The surface this nanobody covers runs from a helix and a long, arginine-rich loop into a pocket lined with aspartates and aromatic side chains. It belongs to a Bacillota 2-amino-4-hydroxy-6-hydroxymethyldihydropteridine diphosphokinase, an enzyme of folate synthesis.

Target: MNKVYLSLGSNLGDREENLKKAVYELSRWEGITLKKLSPIYETKPVGYLDQGMFLNIAAEVETDIEPYDFLKVINEIEKKLKRERIIRWGPRTIDIDILLYGNISLSSEILTIPHPRMWERAFVLIPLNDINPAIKKGDVYISDLIEKLPDKEGVTRYKKDWYKEV

Starting nanobody: QVQLQESGGGLVQPGGSLRLSCAASGLFISLFDLSWYRQAPGKERELVATTIGDGSITQYADSVKGRFTISRDNAKNTVSLQMNSLKPEDTAVYYCNLFRSTRLSNLEYWGQGTQVTVSS

Predicted complex (target, then binder):
């Protein structure tokens, strides 16, 4: 079993409901066990093509699913929830990114672990720090990285205790 | 390494048909939105057709609706464009495009293009 860290985000429709559905689909997937969820954060757009305020979370799951097959799983979940996306660059119902997969390092055209941009985004690191503050880039704790990020001011707590199992 | 290779272009009379194919290697097309673009001489590249996810969302330029059909075959790792009732104004270099974007990732790949010429 490997601990896998994910970043999830939504800026289209009922953003909180989209996150709940994505977490539900992950939690029910055979071979995936949901372990931890961060609070929901509301985050200002950063970078290219962001159009509105996101809701963002971090999640920890456990799985034996191999990294490339796991990428296919999250793509299936994204597609299931993205059926209403109408334009290529438009708002996104749900985005799911793999941040870390156990202790592996992997680099390919379609999947890089640790995710190369995770260390540079407050909307990733702030929720991630809530669920595992022991994570480091090299010898640097992510709490120390967050202190230096210029985009940390655009990340605000939106909701705690937002997800209930059925 | 990722490679996209278009094929199926050529010279055709007005009213004819062509089927373009784009074969991908080094990636799984199932992870991408798939599109065809075209660029006529002296014009900017324009979107022709796109298919998102499992194909449940498919969009076409108004100028090709009802005549062109985009399709994907994930098992063969190919995307195709069936072009019927071709017109001289469809003359262009056609490019396949693979695109996947999340808040953290932006992956885009282009083919080298295949020429379609509709000669009256």
């Amino acid at each position: 079993m490997n601990k896998v860290y994910l970043s999830l985000g939504s800026n289209l429709g009922d953003r909180e409901e989209n996150l709940k559905k994505a977490v539900y689909e992950l939690s029910r997937w055979e071979g995936i066990t949901l372990k931890k969820l961060s609070p929901i954060y509301e985050t200002k757009p950063v970078g290219y093509l962001d159009q509105g305020m996101f809701l963002n979370i971090a999640a920890e799951v456990e799985t034996d699913i191999e990294p490339y097959d796991f990428l296919k799983v999250i793509n299936e979940i994204e597609k299931k929830l993205k059926r209403e996306r109408i334009i290529r660059w438009g708002p996104r119902t749900i985005d799911i990114d793999i941040l870390l997969y156990g202790n592996i390092s992997l680099s390919s055209e379609i999947l890089t672990i640790p995710h190369p941009r995770m260390w540079e985004r407050a909307f990733v690191l702030i929720p991630l720090n809530d669920i595992n503050p022991a994570i480091k880039k090299g010898d640097v704790y992510i709490s120390d990285l967050i202190e230096k990020l210029p985009d940390k001011e655009g990340v605000t707590r939106y909701k705690k205790d937002w997800y209930k199992e059925v | 390494q990722v490679q996209l290779q278009e094929s199926g272009g050529g010279l055709v009379q007005p009213g004819g048909s062509l089927r373009l194919s784009c074969a991908a290697s080094g990636l799984f097309i199932s992870l991408f939105d798939l599109s065809w673009y075209r660029q006529a001489p002296g014009k900017e590249r324009e979107l022709v057709a796109t298919t998102i996810g499992d194909g449940s969302i498919t969009q076409y330029a108004d100028s090709v609706k009802g005549r062109f059909t985009i399709s994907r075959d994930n098992a063969k790792n190919t995307v195709s464009l069936q072009m019927n009732s071709l017109k001289p104004e469809d003359t262009a270099v056609y490019y396949c495009n693979l695109f996947r974007s999340t808040r953290l990732s932006n992956l885009e790949y282009w083919g080298q293009g295949t020429q379609v010429t509709v000669s009256s």

All structures and outcomes here come from computer prediction, with nothing measured. Numbering runs sequentially along each chain, without an antibody scheme. Every replacement is in the binder, and each trial is compared with the incumbent, the best design so far.

Trial 1, p.Leu31Thr in CDR1, ranks worse. Leucine rests against Leu71 and Asn75 of the target helix, whereas threonine reaches only Asn75. The shorter, more polar side chain probably covers this patch too poorly, despite new contacts elsewhere.

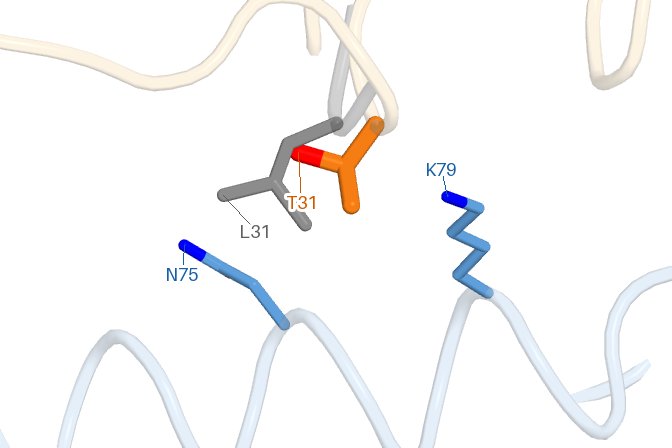
p.Leu31Thr near target Asn75 and Lys79, with the old binder overlaid on the new pose (old side chain gray, new orange, target blue). These views use one predicted model apiece and draw its polar contacts as dashes; some don't hold up in repeat predictions, and the text doesn't count them.

In trial 2, p.Thr102Gln in CDR3 scores below the incumbent. Threonine lies against target Asp95 and Asp97 and hydrogen-bonds to the latter. Glutamine may be too long for that arrangement, but the variant has no reliable pose to check.

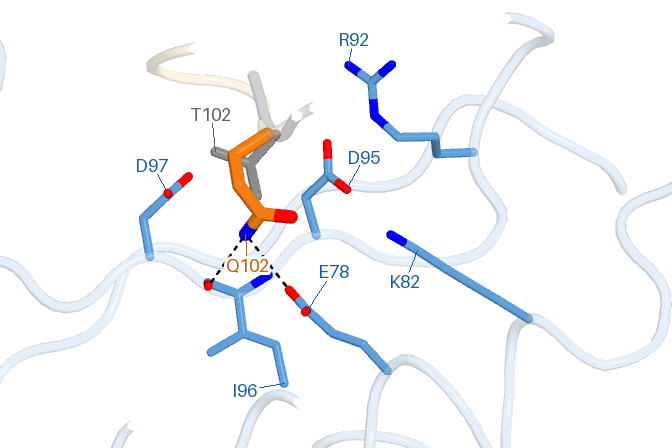
p.Thr102Gln with target Asp95, Ile96 and Asp97.

Trial 3, p.Ser30His/p.Asp54Tyr/p.Arg100Val, ranks far worse. In the incumbent, the Ser30 backbone hydrogen-bonds to target Lys79, Asp54 grazes that lysine, and Arg100 forms a salt bridge with target Glu78. Valine cannot supply that charge, though with three changes and an uncertain pose the cause stays open.

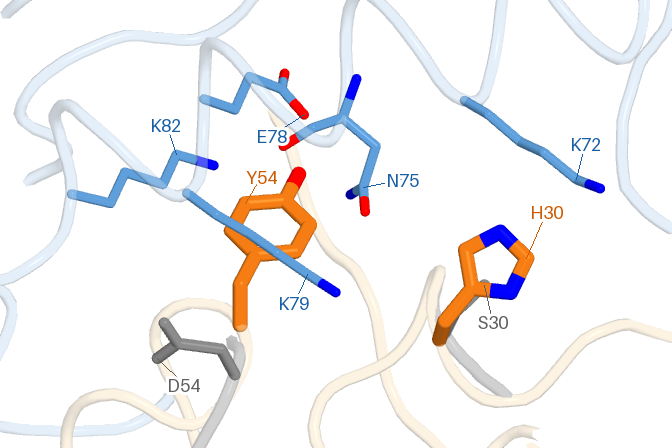
p.Asp54Tyr and p.Ser30His, overlaid on the earlier pose, near target Asn75, Glu78 and Lys79.

Trial 4 combines p.Ile57Phe/p.Arg103Tyr/p.Leu104Ser and scores far below the incumbent. Ile57 only skims the target's long loop, but the other two sit in the pocket. Arg103 hydrogen-bonds to target Thr43, Asn56 and the Lys44 backbone, while Leu104 nestles against target Asp97, His115, Phe123 and Val124. Disturbing both plausibly unseats CDR3, although the variant cannot be placed with confidence.

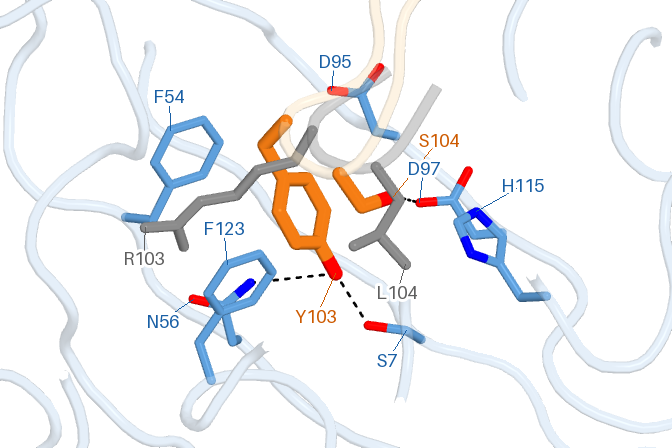
p.Arg103Tyr and p.Leu104Ser among target Phe54, Asn56, His115 and Phe123.

With p.Leu27Val in CDR1, trial 5 is predicted to be harmless, ranking about level. Leucine brushes target Ile110 and valine sits more firmly against it, to no evident benefit. The starting design remains the incumbent.

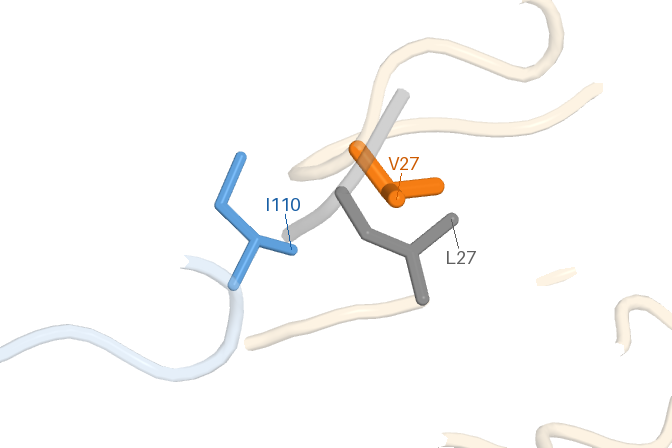
p.Leu27Val beside target Ile110.

Trial 6, p.Leu104Phe, is predicted to be very harmful. Leucine fits among target His115, Phe123 and Val124, with its backbone hydrogen-bonded to target Arg117. Phenylalanine is also hydrophobic, so its larger, rigid ring is the likely problem, though no dependable pose confirms a clash.

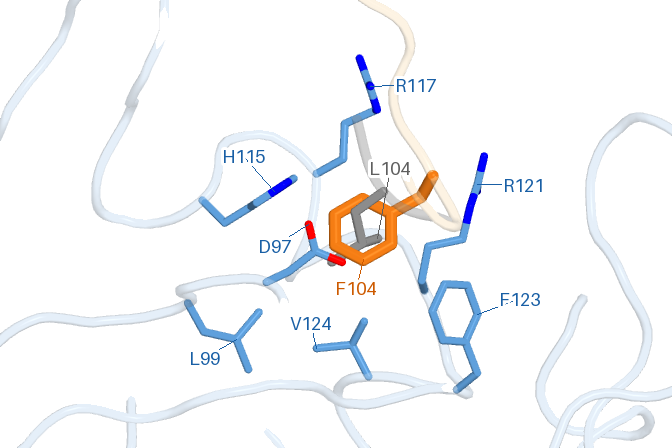
p.Leu104Phe among target His115, Arg117, Phe123 and Val124.

For trial 7, p.Leu31Asn/p.Phe99Tyr/p.Ser101Arg ranks worse. It puts a polar group on the helix patch, adds a hydroxyl to the ring lying against target Arg88 and Trp89, and enlarges a serine that hardly reaches target Arg92. The pose is uncertain, and the effects cannot be separated.

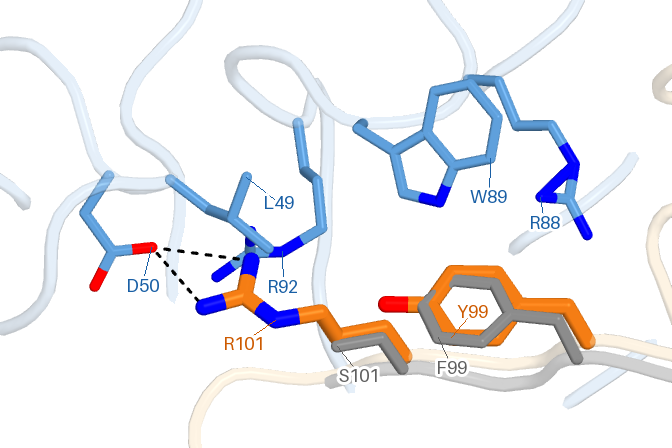
p.Ser101Arg and p.Phe99Tyr near target Arg88, Trp89 and Arg92.

Trial 8, p.Ile57Val/p.Phe99Met/p.Arg103Lys, scores below the incumbent. Lysine keeps arginine's hydrogen bonds, methionine still meets target Arg88 and Trp89, and valine remains marginal. The salt bridge from binder Glu108 to target Arg88 disappears, but other contacts form, so the decline has no clear explanation.

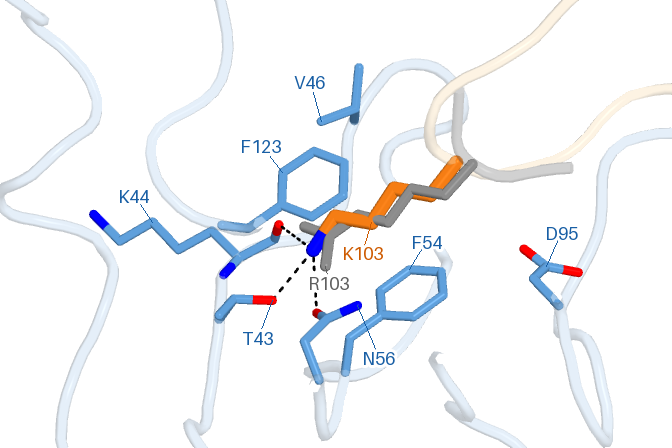
p.Arg103Lys with target Thr43, Lys44, Phe54 and Asn56.

Trial 9, p.Ile52Asn/p.Arg103Leu/p.Asn106Leu, ranks better and becomes the incumbent. Leu103 gives up arginine's side-chain hydrogen bonds but lies against target Gly9, Phe54, Asp95 and Phe123, keeping the backbone bond to Asp95. Leu106 offers target Trp89 a greasier partner than asparagine did, while position 52 in CDR2 stays peripheral.

Elsewhere, binder Ser101 and Leu104 gain backbone hydrogen bonds to target Arg92 and Asp97 respectively. Binder Asp33 loses its salt bridge to target Arg85, and binder Arg72 no longer sits near the like-charged target Lys79. Hydrophobic fit may explain the gain, but no single replacement can take the credit.

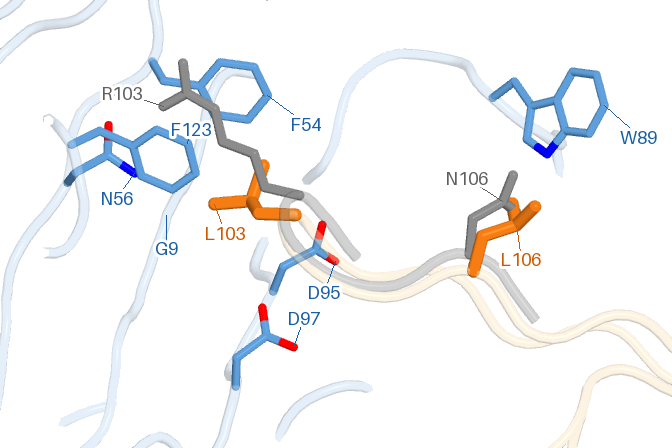
p.Arg103Leu and p.Asn106Leu with target Gly9, Phe54, Trp89 and Phe123.

In trial 10, p.Thr102Glu/p.Leu103Met/p.Leu104Val ranks far worse. Glutamate brings negative charge to where threonine meets target Asp95 and Asp97, and both pocket leucines change shape. Repulsion and poorer filling are reasonable guesses, since no trustworthy pose emerges.

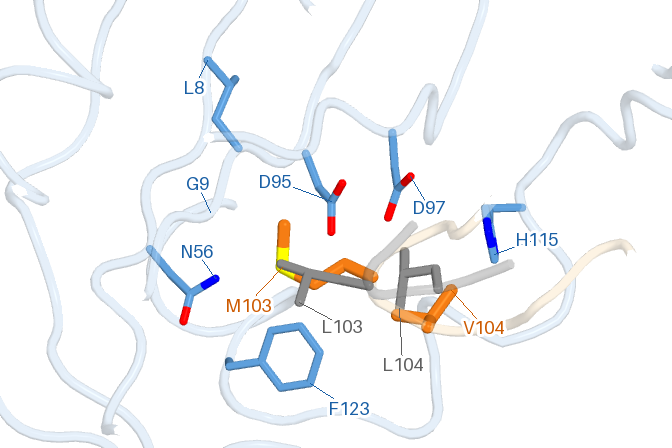
p.Leu103Met and p.Leu104Val near target Asp95, Asp97, His115 and Phe123.

Trial 11 tests p.Ser101Arg alone, and it scores above the incumbent, so it is kept. Serine's side chain hydrogen-bonded to target Arg92. Arginine keeps the backbone bond to that residue, stretches along target Trp89 and hydrogen-bonds to the backbone of target Arg88 and Gly90. That reach apparently outweighs the nearby positive charge of Arg92. The same replacement was part of trial 7, where its companions or the earlier background may have masked its value.

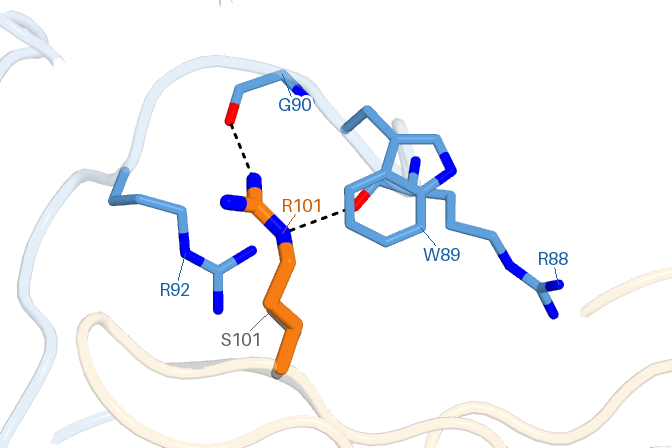
p.Ser101Arg with target Arg88, Trp89, Gly90 and Arg92.

Trial 12, p.Arg101Gly/p.Leu103Arg/p.Leu106Glu, is predicted to be very harmful. Glycine retains only the backbone bond to target Arg92, glutamate sets a charge against target Trp89, and binder Gln59 loses hold of target Ile86. Arg103 recovers its original hydrogen bonds, which evidently cannot offset the combined losses.

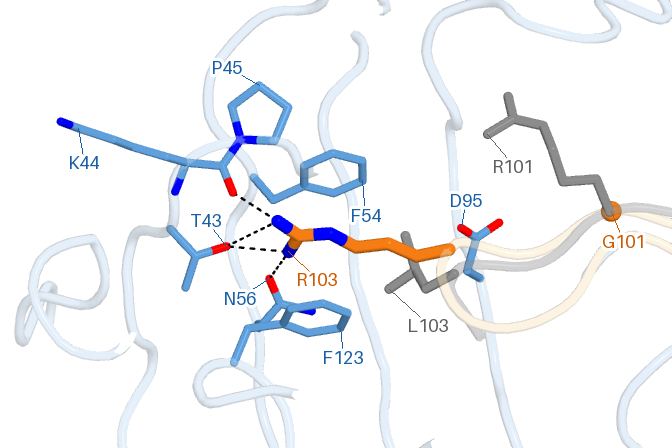
p.Leu103Arg and p.Arg101Gly, with target Thr43, Lys44, Phe54 and Asn56 drawn.

With p.Gln59Leu in CDR2, trial 13 ranks worse. Glutamine both leans on target Ile86 and hydrogen-bonds to its backbone. Leucine cannot make that bond and scarcely reaches the residue, suggesting that this spot needs a polar tip.

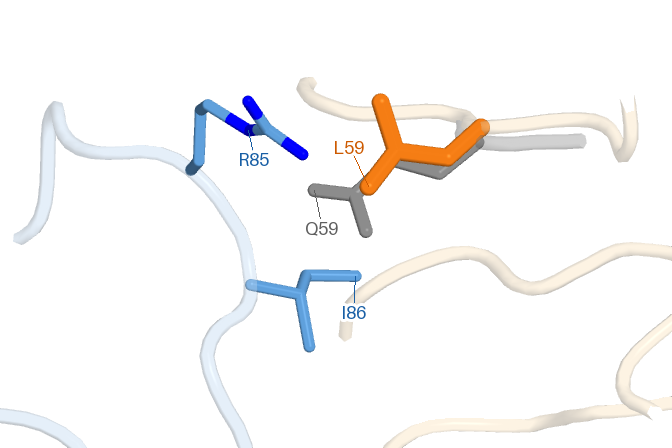
p.Gln59Leu beside target Arg85 and Ile86.

Trial 14, p.Leu106Pro, scores far below the incumbent. Proline still touches target Trp89, but binder Thr102 loses target Asp95 and Asp97, and binder Leu103 loses its backbone bond to Asp95. Proline's constrained backbone probably distorts CDR3, shifting residues earlier in the loop.

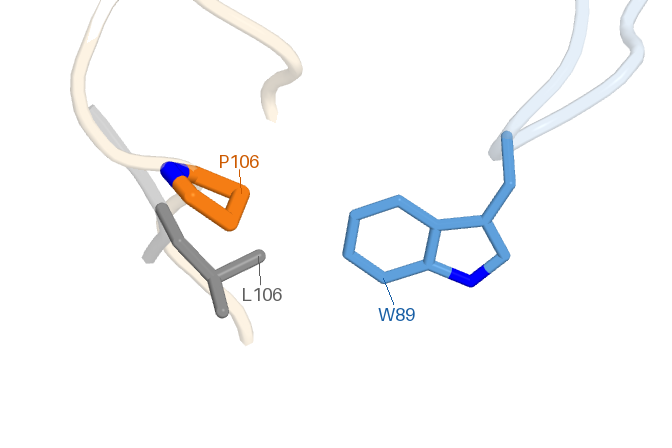
p.Leu106Pro beside target Trp89.

In trial 15, p.Leu31Ile ranks better and is carried forward. Isoleucine keeps target Leu71 and Asn75 and adds Ile110, while neighboring binder Ser30 regains its backbone bond to target Lys79. Threonine branches at the same carbon yet ranked worse, so the benefit seems to need hydrophobic bulk as well as shape.

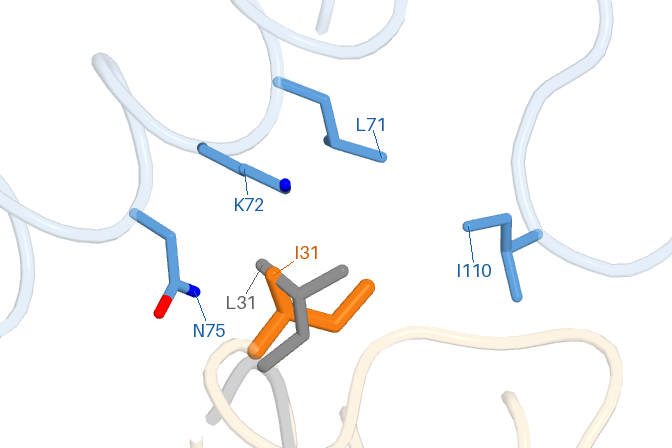
p.Leu31Ile among target Leu71, Lys72, Asn75 and Ile110.

Trial 16, p.Ile31Thr/p.Phe99Tyr/p.Leu107Asp, ranks far worse. Binder Ile31 and Leu107 both touch target Ile110, and both turn polar, while the ring against target Arg88 and Trp89 gains a hydroxyl. Lost hydrophobic cover would fit trial 1, but the pose is too uncertain to apportion blame.

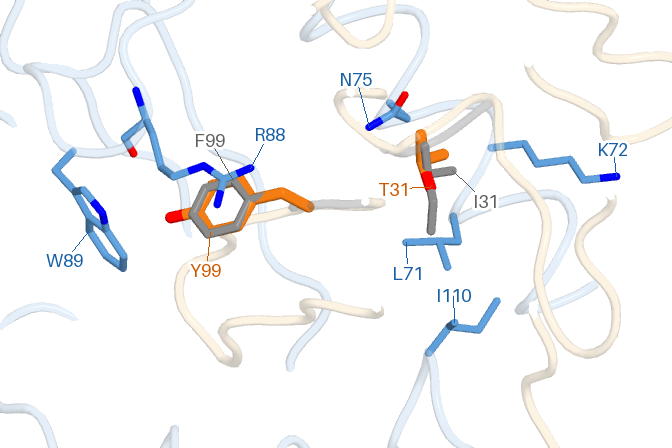
p.Ile31Thr and p.Phe99Tyr, overlaid on the earlier pose, near target Leu71, Arg88, Trp89 and Ile110.

The best design is therefore that of trial 15, carrying p.Leu31Ile/p.Ile52Asn/p.Ser101Arg/p.Arg103Leu/p.Asn106Leu. It ranks far better than the start, with moderate confidence in its predicted interface.

Final nanobody: QVQLQESGGGLVQPGGSLRLSCAASGLFISIFDLSWYRQAPGKERELVATTNGDGSITQYADSVKGRFTISRDNAKNTVSLQMNSLKPEDTAVYYCNLFRRTLLSLLEYWGQGTQVTVSS

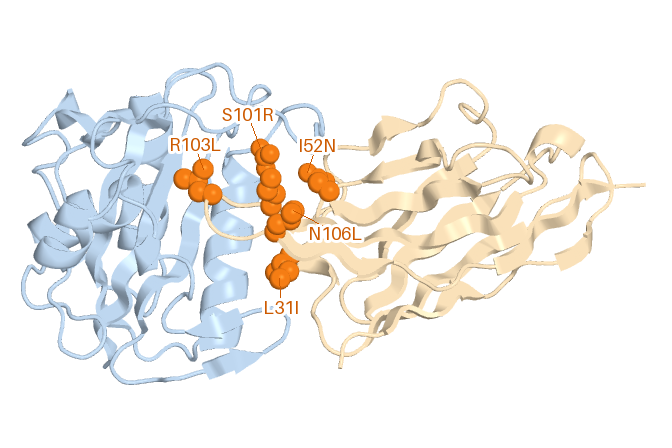
The final complex, target pale blue and binder pale orange, with side chains that differ from the start as orange spheres.

Against this target, the predictions favor a CDR3 that fits the pocket closely: a small hydrogen-bonding threonine at 102 beside target Asp97, and leucine at 104 against target His115, Phe123 and Val124. Leucines at 103 and 106 suit the target's aromatic residues, though they only arrived as part of a group. Along the target's long loop, the favored partners are arginine at 101 and glutamine at 59, both bonding to backbone. On the helix, isoleucine at 31 does best, bridging target Leu71 and Ile110.

The best design also keeps binder Phe99 against target Arg88 and Trp89, and salt bridges from binder Arg100 to target Glu78 and binder Glu108 to target Arg88, none tested alone. The predictions argue against polar residues at 31, longer side chains at 102, phenylalanine at 104, proline at 106 and leucine at 59.